# Nanobody mutations against a LAGLIDADG homing endonuclease domain

The target is a homing endonuclease LAGLIDADG domain-containing protein from the Patescibacteria group.

Target sequence: MVSADYIVGLTDGEGCFYVNLRPDATPRSKQSAVETHFYLKLRDDHLDLLKEVKEAFGCGAIYYQKERRQNHSPCYRFGINSQKDVQEVLIPFFEEHPLRGPKQVSFLLFKQIAKMVFTKEHLTSEGLEKIRRLKLTMNHRARPVREIRSPGGNVTKP

Starting nanobody, numbered sequentially along the chain: QVQLQESGGGLVQAGGSLKLSCTASGLTDELGIMGWFRQIARKKREFVASIMIRIELRNYLDSVKGRFIISRDDAKNTLYLQMNSLKPEDTAVYYCAAGRRPRRFKDESEYDYWGQGTQVTVSS

Structure prediction before any mutation:
């Protein structure tokens, strides 16, 4: 059975707190321009483990990710993608069970951004600019290697 | 297939403490969440506290945060609610609840099993 400590350890190694700022976002837009996601991506032989993580959280989804690059194995990705689940399950979980590695700082910045989205601060020019600065801080701390192509990513590399 | 039995309710003066217990029996292996709800007279039943068993995530109603502590003894299949610094507005029937999937922990419809309730009365 997957425990809280196991999930913390797995997240320290394999987890990703991802913030997406869509390029067409404007203060005039009524749709959310800021998305907050949590991902665990593991090779395809770890599907049963990701199913256990999903059952433990009681939320999220598992996606199959075809490998597009030569010499890379296919993966499954567990994701917590809805703002409700991020606010009610994901953030409180890591508040109660803190990460032990460098991703703790990524989590704290992610949490601050997620709180601003929840209170709708991202709908103002000032709030959106603050979110951009926080995201830049997340990227600065994670910038050791050449950027891997990502889906327009505004999260720590990759 | 799961039976829940509450105990520990009673009458207490404001500022006092009570500890509620809820023992689960039957097919308990698949439970993913346990929690407490309360019904104040003439009001809708409201969420008080929960624990998502596998990830050990505890959640509380804002008005009880810091005063109530939810805990669970795995070996005894028993859920506890330590209630401290009780106020007259905490007077209610307290219900133990359990569910298989911890999706909407504040939503009573997500809990499959319910106890009969235990009365807590806090006098001023």
């Amino acid at each position: 059975m997957v425990s809280a400590d196991y999930i913390v350890g797995l997240t320290d190694g394999e987890g990703c707190f991802y913030v997406n700022l869509r390029p067409d976002a404007t203060p005039r837009s009524k749709q959310s321009a800021v998305e907050t996601h949590f991902y665990l991506k593991l090779r395809d032989d770890h599907l049963d483990l990701l199913k256990e993580v999903k059952e433990a959280f009681g939320c999220g989804a598992i996606y199959y990710q075809k490998e597009r690059r030569q010499n890379h194995s296919p993966c499954y990705r567990f994701g917590i993608n809805s703002q409700k689940d991020v606010q009610e399950v994901l953030i409180p979980f890591f508040e109660e069970h803190p990460l032990r590695g460098p991703k703790q700082v990524s989590f704290l910045l992610f949490k601050q951004i997620a709180k601003m989205v929840f209170t709708k601060e991202h709908l103002t020019s000032e709030g959106l600019e603050k979110i951009r600065r926080l995201k830049l801080t997340m990227n600065h701390r994670a910038r050791p290697v050449r950027e891997i192509r990502s889906p327009g990513g505004n999260v720590t590399k990759p | 297939q799961v039976q829940l039995q509450e105990s520990g309710g009673g009458l207490v003066q404001a500022g006092g403490s009570l500890k509620l217990s809820c023992t689960a029996s039957g097919l308990t292996d698949e439970l993913g969440i346990m929690g407490w709800f309360r019904q104040i007279a003439r009001k809708k039943r409201e969420f008080v506290a929960s624990i998502m068993i596998r990830i050990e995530l505890r959640n509380y109603l804002d008005s009880v945060k810091g005063r109530f502590i939810i805990s669970r003894d795995d070996a005894k299949n028993t859920l506890y609610l330590q209630m401290n610094s009780l106020k007259p507005e905490d007077t209610a029937v307290y219900y133990c609840a359990a569910g298989r999937r911890p999706r909407r922990f504040k939503d009573e419809s997500e809990y499959d099993y319910w106890g009969q309730g235990t009365q807590v009365t806090v006098s001023s």

Every structure and binding effect described here is predicted by computation, not measured.

## CDR2 and the target surface around it

Problem 1. The binder's Arg58 forms a salt bridge and a backbone hydrogen bond with target Glu96. Does the Arg58Tyr variant bind less well than its parent, the best design so far?

Solution. Yes, it is predicted to bind less well, and we keep the parent. No reliable pose emerges; perhaps a bulky aromatic ring fits poorly here.

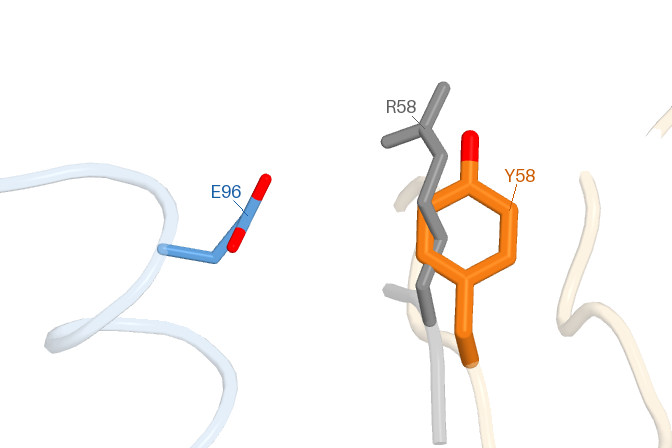
Arg58Tyr beside target Glu96, with the old side chain gray, the new one orange and target residues blue. Dashes in these pictures mark polar contacts in a single prediction; the text follows the consensus of the predictions, so the two can differ.

Problem 2. Binder Ile55 rests against target Ala56, Phe57 and Phe93, with a backbone hydrogen bond to target His97. Binder Asn59 only grazes target Glu88. If we make Ile55Leu and Asn59His, do we lose affinity?

Solution. No, predicted affinity rises greatly, and this becomes the parent. Leu55 keeps the same partners, His59 hydrogen-bonds to the target's Glu88 backbone, and binder Arg54 gains a backbone-to-backbone hydrogen bond with target Ala4. Leucine, branching farther from the backbone, may seat the loop better, but either mutation could be responsible.

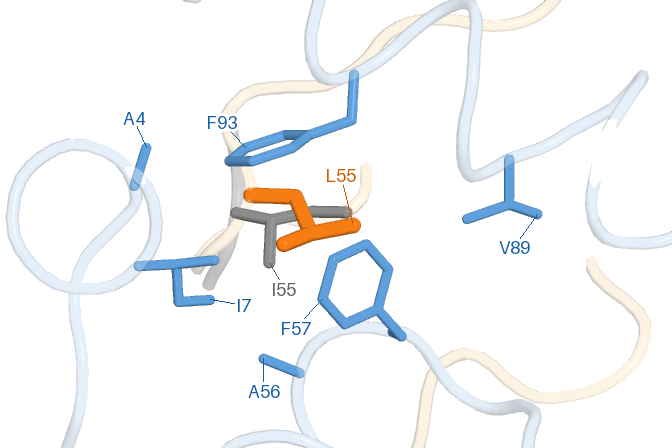
Ile55Leu among target Ala4, Ile7, Ala56, Phe57, Val89 and Phe93.

Problem 3. Besides that bond, binder Arg54 lies against target Met1 and Ala56, while Pro102 in CDR3 sits on target Gly58. Do Arg54Glu and Pro102Ala make a better or a worse binder?

Solution. A far worse one, by prediction, with no dependable pose. We drop both. A negative charge near target Glu55 may be unwelcome, or the lost proline may matter.

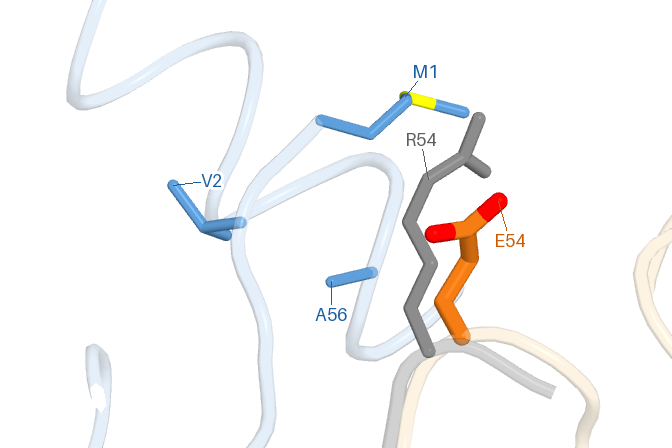
Arg54Glu near target Met1, Val2 and Ala56.

## CDR1 and CDR3

Problem 4. Thr28, in the binder's CDR1, has no lasting contact with the target. Should we worry that Thr28Ile wrecks binding?

Solution. No, predicted binding is about the same, and the parent stays. Isoleucine finds no steady partner either.

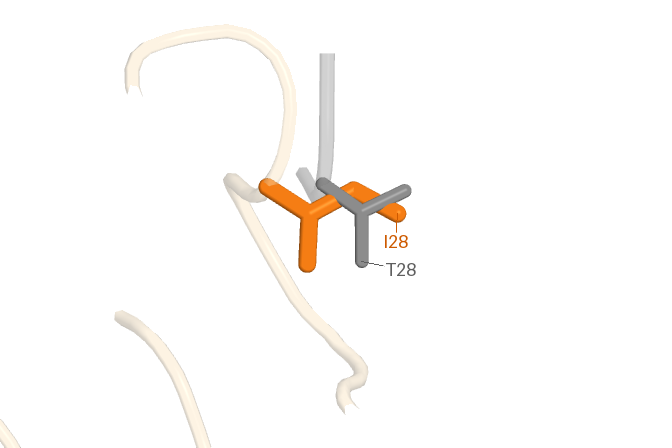
Thr28Ile, with no target residue near enough to draw.

Problem 5. In CDR3, Arg101 brushes target Glu55 and Arg104 has no regular partner. Does the variant with Arg101Ser and Arg104Gly bind less well than the parent?

Solution. No, it is predicted to bind better, so both mutations carry forward. Ser101 only skims target Gly58, and Gly104 makes no steady contact. The contacts do not explain the gain; shedding bulk or positive charge might help.

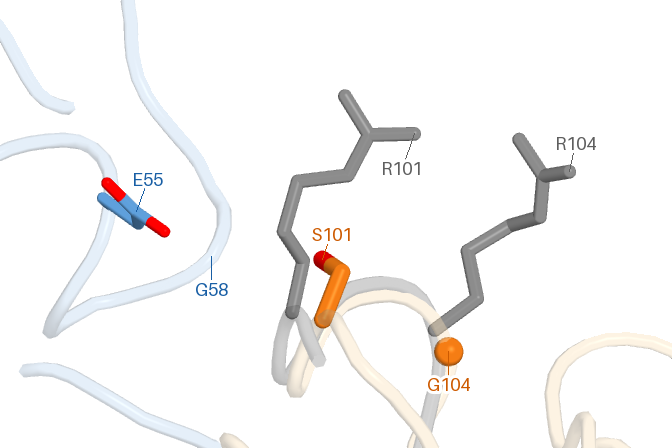
Arg101Ser and Arg104Gly, with target Glu55 and Gly58.

## The contacts with target Gly58, Glu88 and Glu96

Problem 6. Binder His59 hydrogen-bonds to the backbone of target Glu88, and Pro102 rests on target Gly58. If we make His59Asn and Pro102Ala, do we lose affinity?

Solution. Yes, computed affinity falls, and the parent stands. Asn59 loses the hydrogen bond, and Ala102 only brushes target Ala56 and Gly58. Either loosened contact could account for the loss.

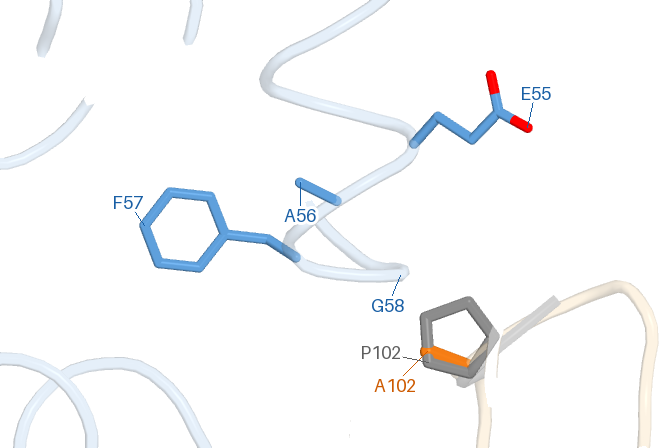
Pro102Ala beside target Glu55, Ala56, Phe57 and Gly58.

Problem 7. Binder Leu55 nestles against target Ala56, Phe57 and Phe93, with its backbone bond to target His97; Pro102 meets target Gly58. Do Leu55Ile and Pro102Ala give a better or a worse binder?

Solution. A much worse one in the prediction, so neither is kept. Ile55 retains those partners, but Ala102 hardly reaches target Gly58, and binder Arg54 loses its bond to target Ala4. Since round 6 shares Pro102Ala and suffers less, Leu55 may matter more than His59.

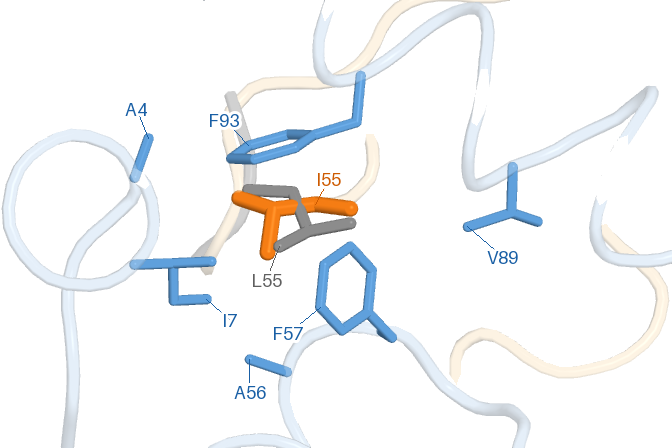
Leu55Ile among target Ala4, Ile7, Ala56, Phe57, Val89 and Phe93.

Problem 8. Binder Arg58 still makes its salt bridge with target Glu96. Should we worry that Arg58Pro wrecks binding?

Solution. No, it is expected to enhance binding, and we have a new parent. Pro58 lies against target Glu96, so the salt bridge is dispensable. Proline restricts the backbone and may hold CDR2 in a useful shape, which tyrosine would not do.

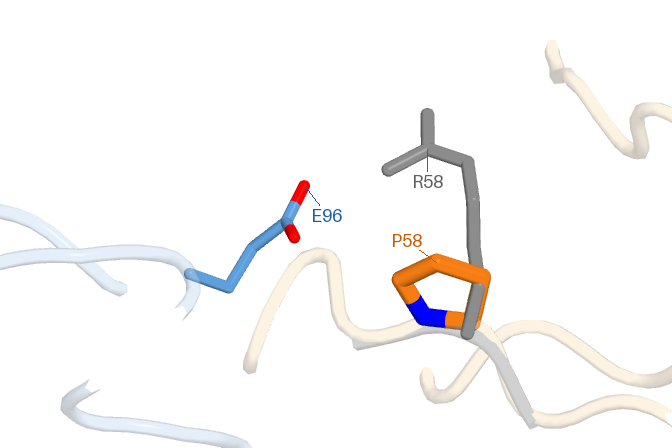
Arg58Pro beside target Glu96.

## CDR1 and the start of CDR3

Problem 9. Neither Asp29 nor Arg100 of the binder touches the target consistently. Does the variant with Asp29Ser and Arg100Leu bind less well than the parent?

Solution. No, it is predicted to bind about as well, and the parent remains. The new residues also lack steady contacts, so these charges probably contribute little.

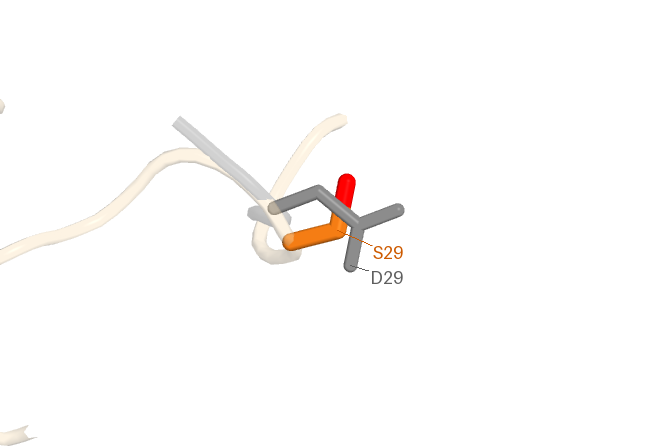
Asp29Ser, with no target residue within drawing range.

Problem 10. Binder Thr28 and Arg100 both lack regular target partners. If we make Thr28Ile and Arg100Leu together, do we lose affinity?

Solution. No, modelled affinity holds roughly level, and we stay with the parent. Neither new side chain engages the target, and added hydrophobicity presumably needs a surface to cover.

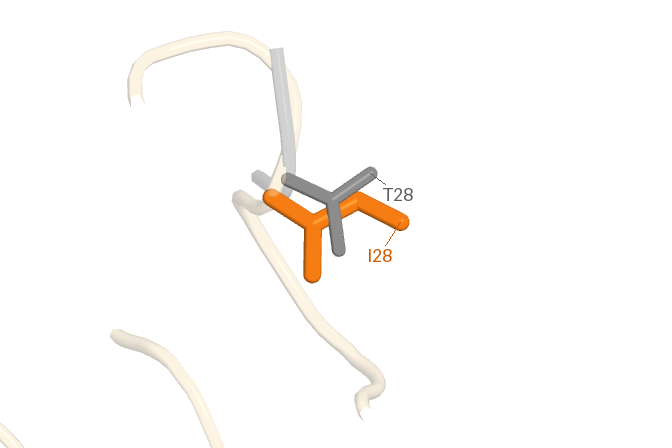
Thr28Ile, with no target residue close enough to show.

## Across the binder's loops

Problem 11. Binder Met52 lies on target Val89. Leu55 meets target Ala56, Phe57 and Phe93 and bonds through its backbone to target His97. Do Met52Gln and Leu55Phe make a better or a worse binder?

Solution. A far worse predicted binder, with no trustworthy pose, so both are discarded. Polar glutamine may suit valine poorly, or phenylalanine may crowd the space that leucine fills.

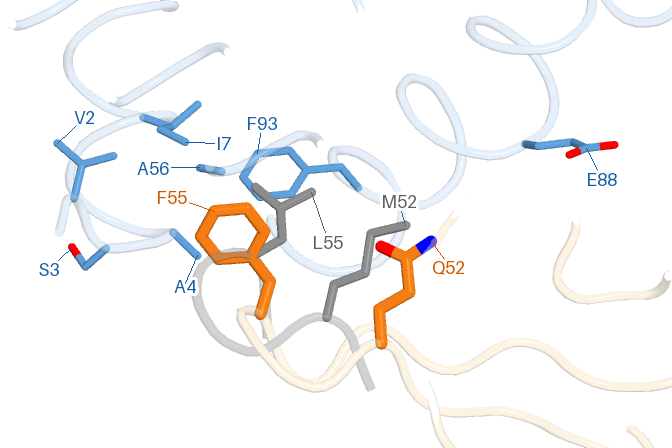
Leu55Phe and Met52Gln, with target residues including Ala4, Ile7, Ala56, Glu88 and Phe93.

Problem 12. Binder Leu57 covers target Pro92, Phe93 and Glu96, and Pro102 covers target Gly58. Should we worry that Leu57Gly and Pro102Val wreck binding?

Solution. Yes, binding is predicted to worsen sharply, and we keep the parent. The variant has no convincing pose. Glycine removes a hydrophobic side chain and valine gives up proline's rigidity; either could be costly.

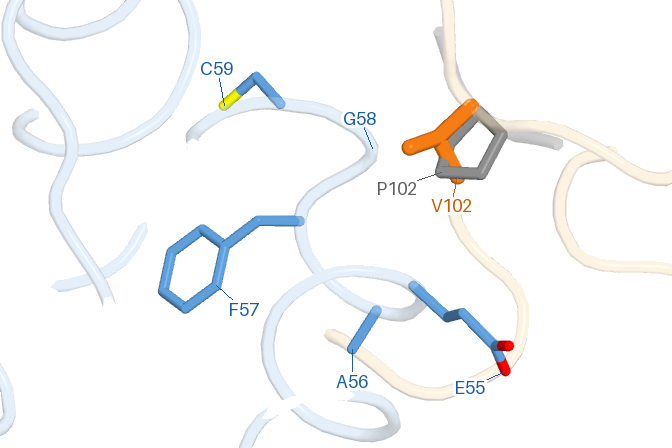
Pro102Val, laid onto the parent's pose, beside target Glu55, Ala56, Phe57, Gly58 and Cys59.

Problem 13. Binder His59 bonds to the backbone of target Glu88, while Pro102 sits on target Gly58. Does the variant with His59Asn and Pro102Gln bind less well than the parent?

Solution. Yes, far less well by prediction, and we set it aside. Gln102 still meets target Gly58 and hydrogen-bonds to the backbone of target Ala56 and Phe57. However, Asn59 has no steady contact, and binder Met52, Arg54 and Phe105 lose their holds on target Val89, Ala4 and Glu88, respectively. The new bonds may come at the price of a shifted interface.

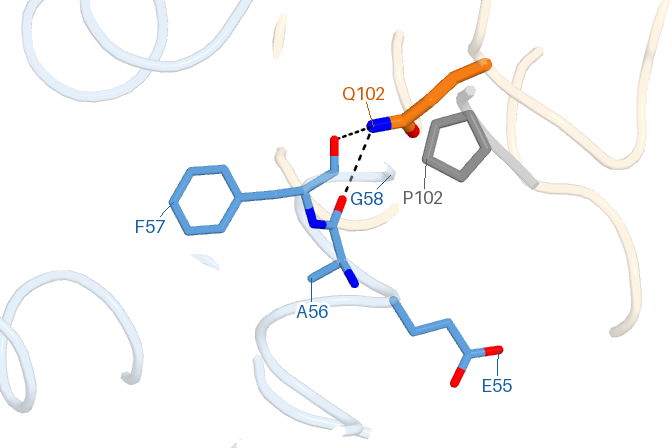
Pro102Gln beside target Glu55, Ala56, Phe57 and Gly58.

Problem 14. Binder Pro102 rests on target Gly58, and Lys106 forms a salt bridge with target Glu88. If we make Pro102Leu and Lys106Ile, do we lose affinity?

Solution. Yes, predicted affinity drops steeply, and the parent is retained. No pose is reliable. Isoleucine cannot form the salt bridge, and leucine may fit poorly where proline's compact ring sits, but we cannot separate the effects.

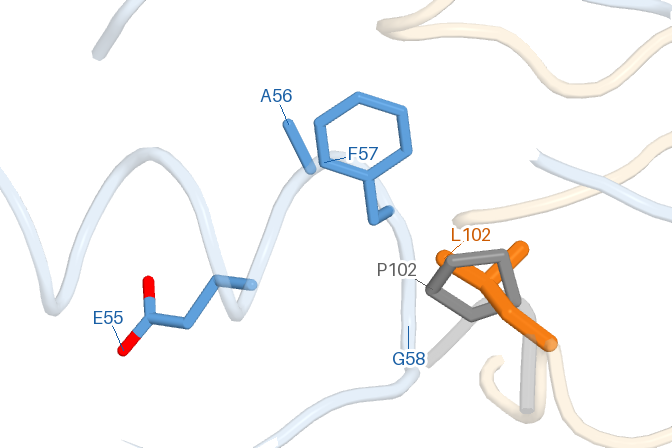
Pro102Leu beside target Glu55, Ala56, Phe57 and Gly58.

Problem 15. Binder Asp29 has no persistent target contact. Does Asp29Ser alone give a better or a worse binder?

Solution. Neither; predicted binding stays comparable, and the parent is unchanged. Serine also makes no steady contact, consistent with a position outside the interface.

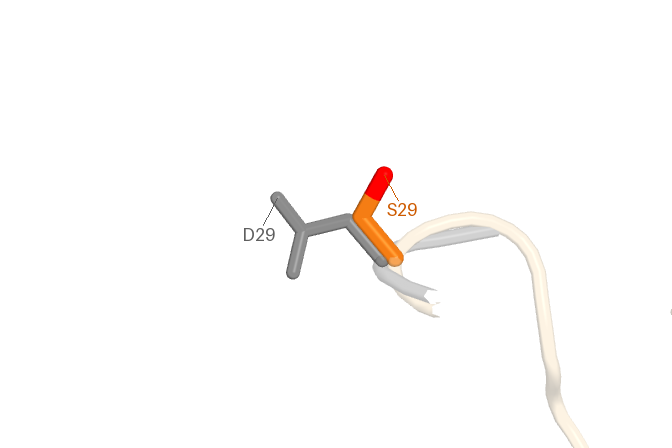
Asp29Ser, with no target residue near enough to appear.

## The whole interface

The best design comes from round 8 and carries Ile55Leu, Arg58Pro, Asn59His, Arg101Ser and Arg104Gly. It is predicted to bind far better than the start, with a confidently modelled interface.

Final sequence: QVQLQESGGGLVQAGGSLKLSCTASGLTDELGIMGWFRQIARKKREFVASIMIRLELPHYLDSVKGRFIISRDDAKNTLYLQMNSLKPEDTAVYYCAAGRSPRGFKDESEYDYWGQGTQVTVSS

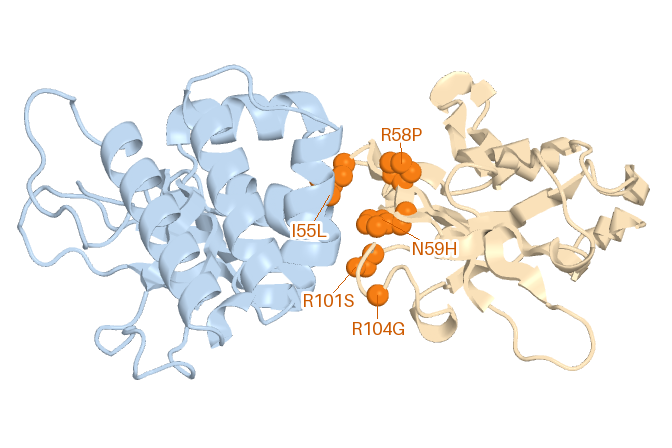
The final complex, with the target pale blue, the binder pale orange and the side chains that differ from the start as orange spheres.

What does this target want? The predictions favor a hydrophobic CDR2 face: Met52 on target Val89, Leu55 against target Ala56, Phe57 and Phe93, and Leu57 over target Pro92 and Phe93. Backbone hydrogen bonds frame it, from binder Arg54 to target Ala4 and from binder Leu55 and Glu56 to target His97. At binder position 58, proline is favored over arginine, and tyrosine fares poorly.

Target Glu88 is met by binder His59 at its backbone, Phe105 by packing and Lys106 by charge. In CDR3, the predictions also favor compact Pro102 on target Gly58, and small residues at 101 and 104, tested as a pair. The mutations tried at 28, 29 and 100 make little difference.

The predictions argue against replacing Pro102, putting an acid at binder position 54, making 52 polar, using isoleucine or phenylalanine at 55, stripping the side chain from 57, or giving up His59 or Lys106. Each of these changes comes paired with another mutation, so its individual cost remains uncertain.